The target is a histidine phosphatase superfamily (Branch 1) protein from Acetatifactor muris.

Target sequence: MRAMIIRHGKVDFQWRNWSTSIQFNEDCKLYDKAPIFPLVSDGTPTDYPDIFISSLRRSRETADQLSGEKEYISTKLLDEVPLSAGINSHKRLPLLFWNVCGRLQWLFNSRSQKEGRTETVYRAGQFVEMIIKRDKDCMIVTHGFFMHTLIKQMRKQGFRIHHKRFRYSNEEWVIGER

Starting binder sequence: MTDKEKKLKEAAEKYQKAAAKIKKAIEENGGDVDEELLDELDDAFDAVAKLKGPSVLEVLFSPDFLLVVIYIVINTDR

All structures and binding effects here are model predictions, so experiments might show something different.

With the starting binder as the template, what do F45R and F65L do? They are expected to hurt binding greatly. In binder helix 2, F45 rests against the target's L107 and F108. Arginine keeps only L107 and approaches the target's R117, which probably repels it. The smaller L65 still meets L107, but may share the blame.

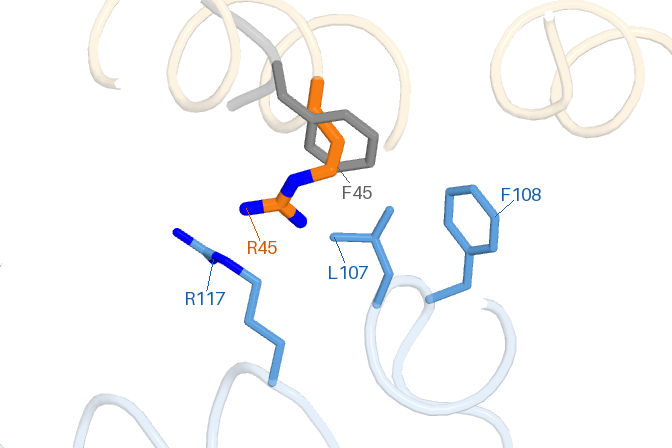
F45R beside target L107, F108 and R117, with the old side chain gray, the new one orange and target residues blue. Dashes in these pictures mark polar contacts in a single prediction; the text follows the consensus of the predictions, so the two can differ.

What about L60K and L66K? This pair is also expected to hurt badly. The leucines, in binder helices 3 and 4, cover the target's F108 and L104, respectively. The variant cannot be placed reliably, so its contacts are unknown, but charged lysines plausibly suit this greasy surface poorly.

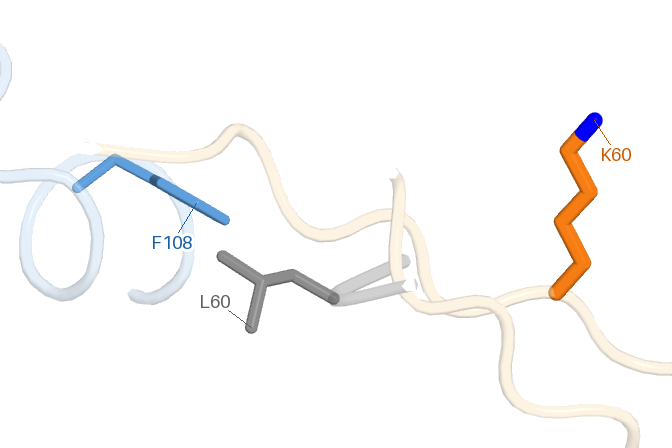
L60K near target F108, with the variant laid onto the template's pose.

How does helix 4 take Y71F and I72M? Together they are expected to hurt. Binder position 71 loses its hydroxyl but stays against the target's F166, while position 72 keeps F166 and trades the target's F145 for H148. Branched isoleucine may fit these rings better than flexible methionine, though neither replacement is tested alone.

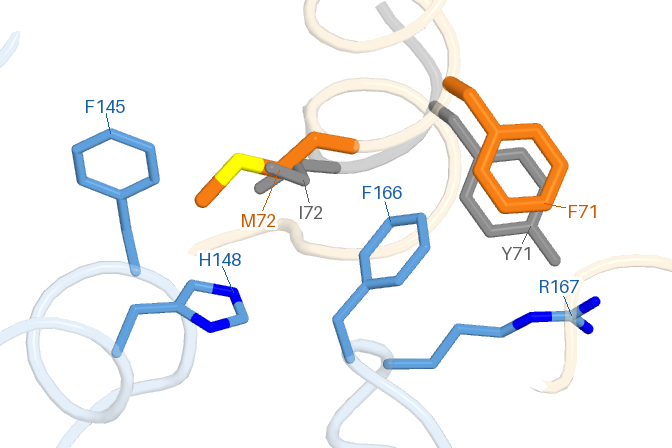
Y71F and I72M among target F145, H148, F166 and R167.

Do I22V and D39I make a difference? Little change is expected, and the template stays. The shorter V22 in helix 1 no longer reaches the target's F166. In helix 2, I39 gives up aspartate's contact with target K152 and its salt bridge to R155, lying against R155 instead.

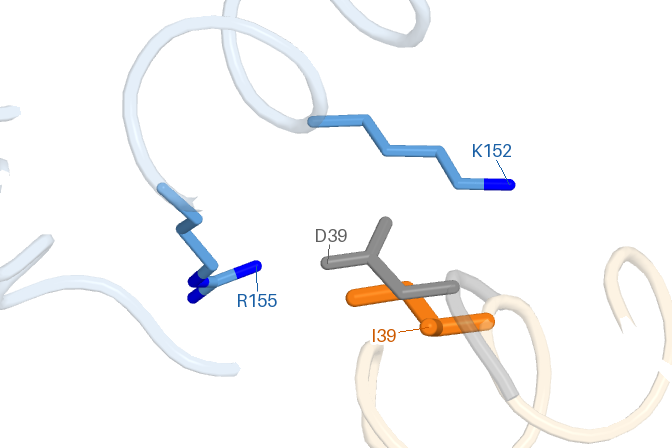
D39I with target K152 and R155.

What follows from N29E and V33A? These are expected to help greatly, and the variant becomes the template. Position 29 in helix 1 has no lasting target contact either way. Loop position 33 keeps its backbone hydrogen bond to target K164, shifts another from F166 to R165, and still touches F166, as the binder's A25 now does. Smaller alanine may let the binder settle around that ring, although E29 could contribute.

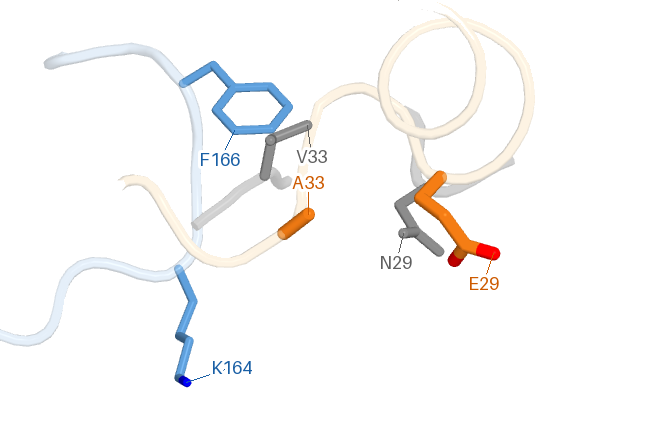
V33A and N29E, shown with target K164 and F166.

How do E35A and T76S fare? They are expected to help, and both join the template. In helix 2, A35 sheds glutamate's polar bonds to target H148, Y168 and R155 but retains the backbone bond to H163. In helix 4, S76 keeps hydrogen bonds to target F145 and H148, and exchanges packing against R167 and Y168 for a bond to Y168's backbone. Small side chains may ease these close backbone approaches.

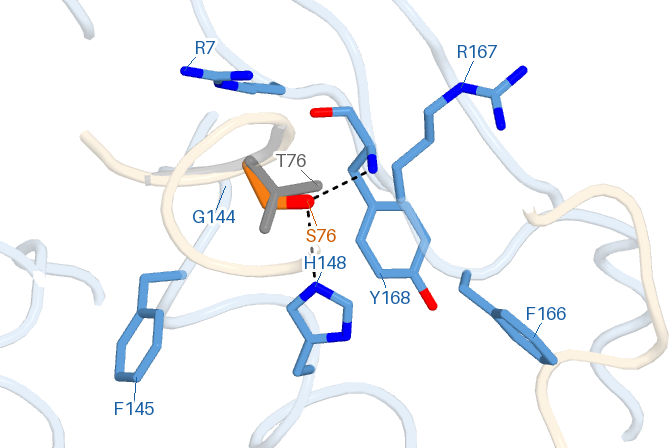
T76S amid target residues including G144, F145, H148 and Y168.

What happens with D34E and R78N? The combination is expected to hurt severely. Loop position 34 only grazes the target in either form. The binder's terminal R78 lies against target W15, Y31 and L83, with backbone hydrogen bonds to R7, H8 and E80. Asparagine retains just W15 and adds a bond to target N99. The contacts alone cannot say which replacement is responsible.

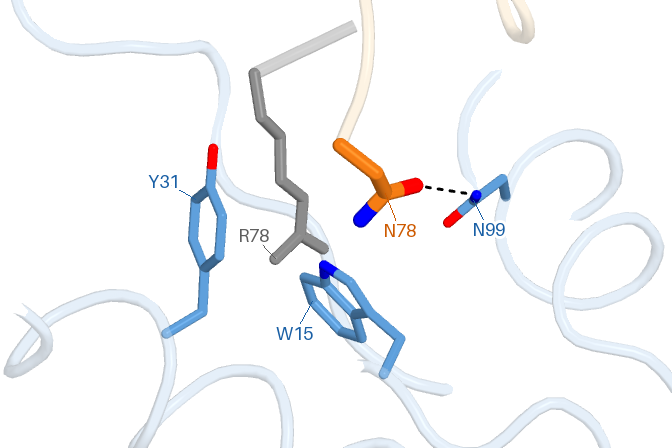
R78N near target W15, Y31 and N99, with the old binder laid onto the new pose.

And if R78N comes with I26M? Again the variant is expected to hurt greatly. N78 touches target W15 and bonds to Y31 and N99. M26 in helix 1 still meets the target's F166, but binder A25 and G31 lose their hold on that residue, so a disturbed fit there may contribute.

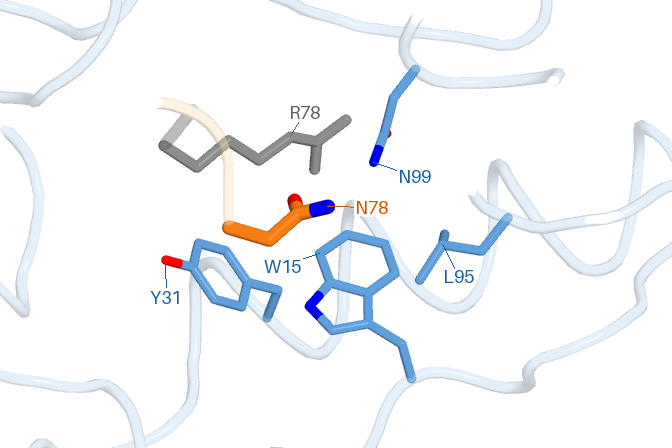
R78N with target W15, Y31, L95 and N99, the old binder superimposed on the new pose.

What is the effect of D3K and V69I? They are expected neither to help nor to hurt, and are not kept. Position 3 in helix 1 makes no consistent target contact with either charge. In helix 4, I69 meets the target's L104 as valine does, suggesting room for an extra carbon.

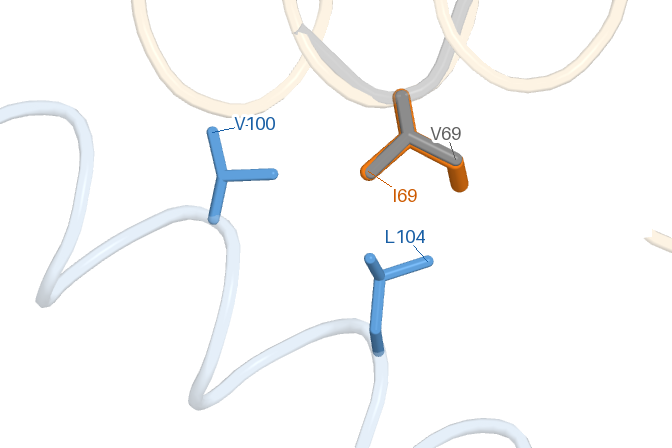
V69I beside target V100 and L104.

Suppose R78N is paired with F61L? Predicted binding is about level, and the template stands. N78 again contacts only target W15 and N99. Loop residue L61 keeps the target's F108, which binder L57 now also reaches. Losing R78 is therefore not always costly. The added packing might compensate, but the contacts do not clearly explain the difference.

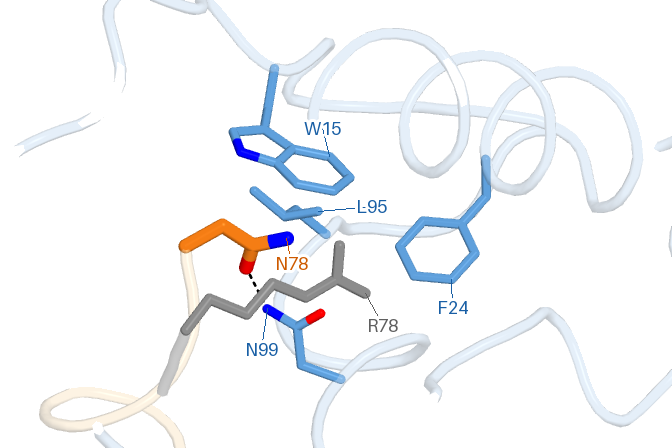
R78N near target W15, F24, L95 and N99, with the old binder overlaid on the new pose.

How does F61L do alongside I70T? No real change is expected, so neither is carried forward. Binder L61 and L57 again meet the target's F108. In helix 4, T70 preserves isoleucine's contact with target V100 and adds L96, perhaps because threonine is similarly branched.

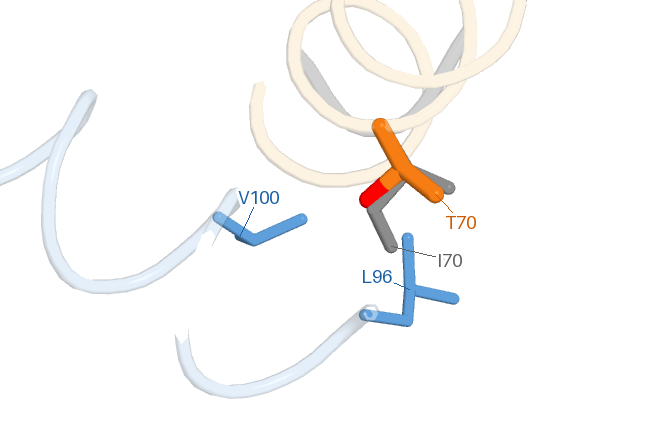
I70T next to target L96 and V100.

What comes of L38I and R78A? They are expected to hurt substantially. Of arginine's target partners, A78 retains only Y31. I38 in helix 2 still touches the target's F166, but binder I22, A25 and I26 all lose it. Either the reduced terminal contact or the altered packing could be responsible.

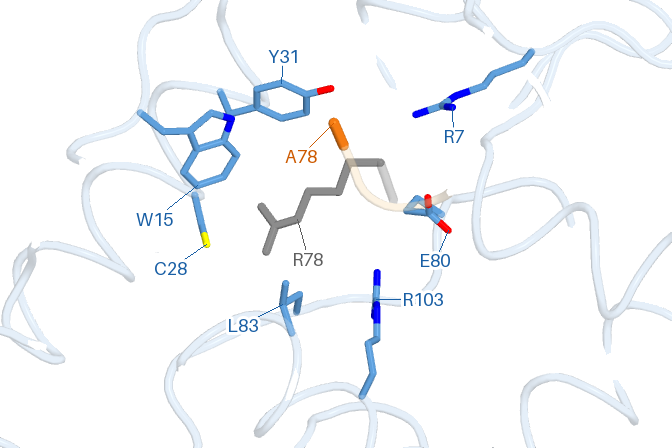
R78A among target residues including W15, Y31, E80 and L83.

Where do I26M and D77M lead? This variant is expected to hurt considerably. Near the binder's end, D77 forms a salt bridge with target R103, despite sitting near the acidic E80. Methionine contacts target L83, N99 and R103 but cannot pair charges, a plausible cost. M26 keeps the target's F166, while binder A25 and G31 again lose it.

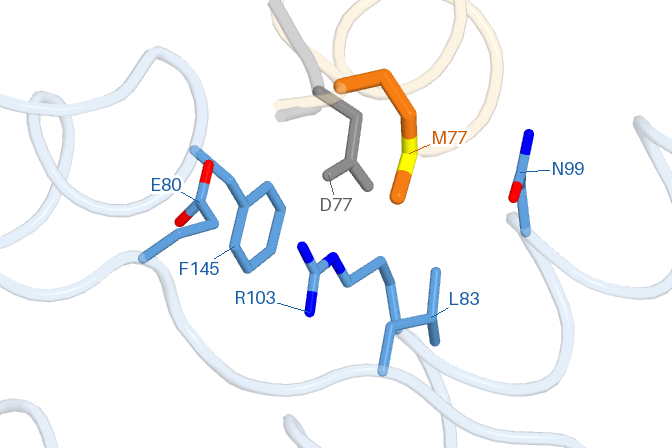
D77M with target E80, L83, N99, R103 and F145.

What if A33V is combined with F61D? Expect these loop replacements to hurt predicted binding sharply. V33 has a backbone bond to target F166 in place of alanine's bonds to K164 and R165, and helix 1 contacts with F166 disappear. D61 leaves the target's F108, an unlikely partner for a carboxylate. The result fits a preference for alanine at 33 without isolating it.

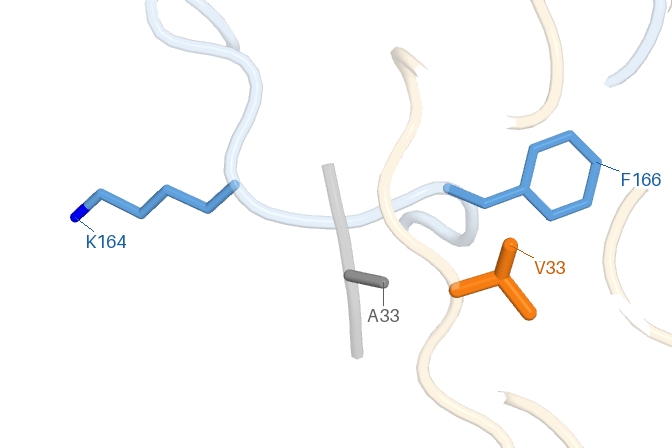
A33V beside target K164 and F166.

How do L37M and L66I compare with the template? Though chemically mild, they are expected to hurt greatly. In helix 2, M37 loses leucine's contact with target F166, as do binder A25 and G31. I66 rests against the target's L104, which leucine only brushes in this template. Disruption around F166 seems the likelier cause, but the replacements are not separated.

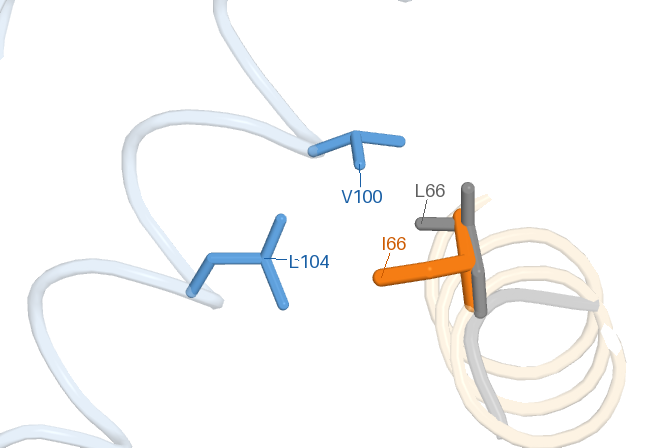
L66I near target V100 and L104.

The best design carries N29E, V33A, E35A and T76S. Its interface is confidently modelled, and it is predicted to bind far better than the start.

Final sequence: MTDKEKKLKEAAEKYQKAAAKIKKAIEEEGGDADAELLDELDDAFDAVAKLKGPSVLEVLFSPDFLLVVIYIVINSDR

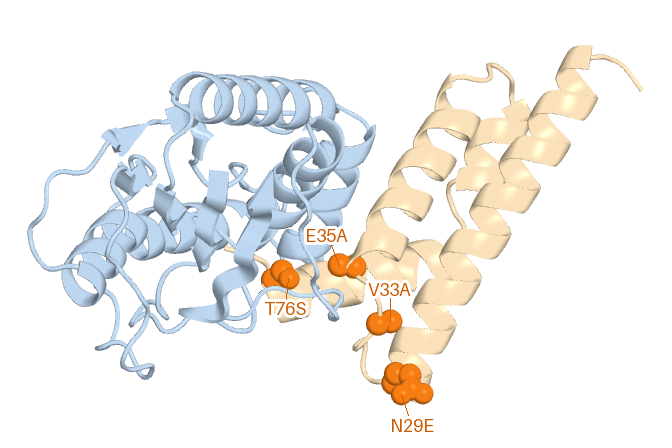
The final complex, with the target pale blue, the binder pale orange and side chains that differ from the start as orange spheres.

The predictions favor a snug nonpolar cradle for the target's F166, including binder I22, A25, I26, A33, L37, L38 and Y71. They favor small residues at binder positions 33, 35 and 76, where backbone hydrogen bonds form. Hydrophobic side chains at 45, 60, 61, 65, 69 and 73 cover the target's V100, L104, L107 and F108, while I72 meets its F145. Binder aspartates 39, 42, 43, 46 and 77 pair with the target's R155, K152, R117 and R103, though D39 appears replaceable. Arginine is the safest choice at 78, despite one tolerated substitution.

Because replacements come in pairs, individual warnings remain inferences. The predictions argue against placing charges on the target's hydrophobic patch, removing the acid at binder position 77, or reshaping binder positions 26, 37 and 38 around the target's F166, even with similar side chains.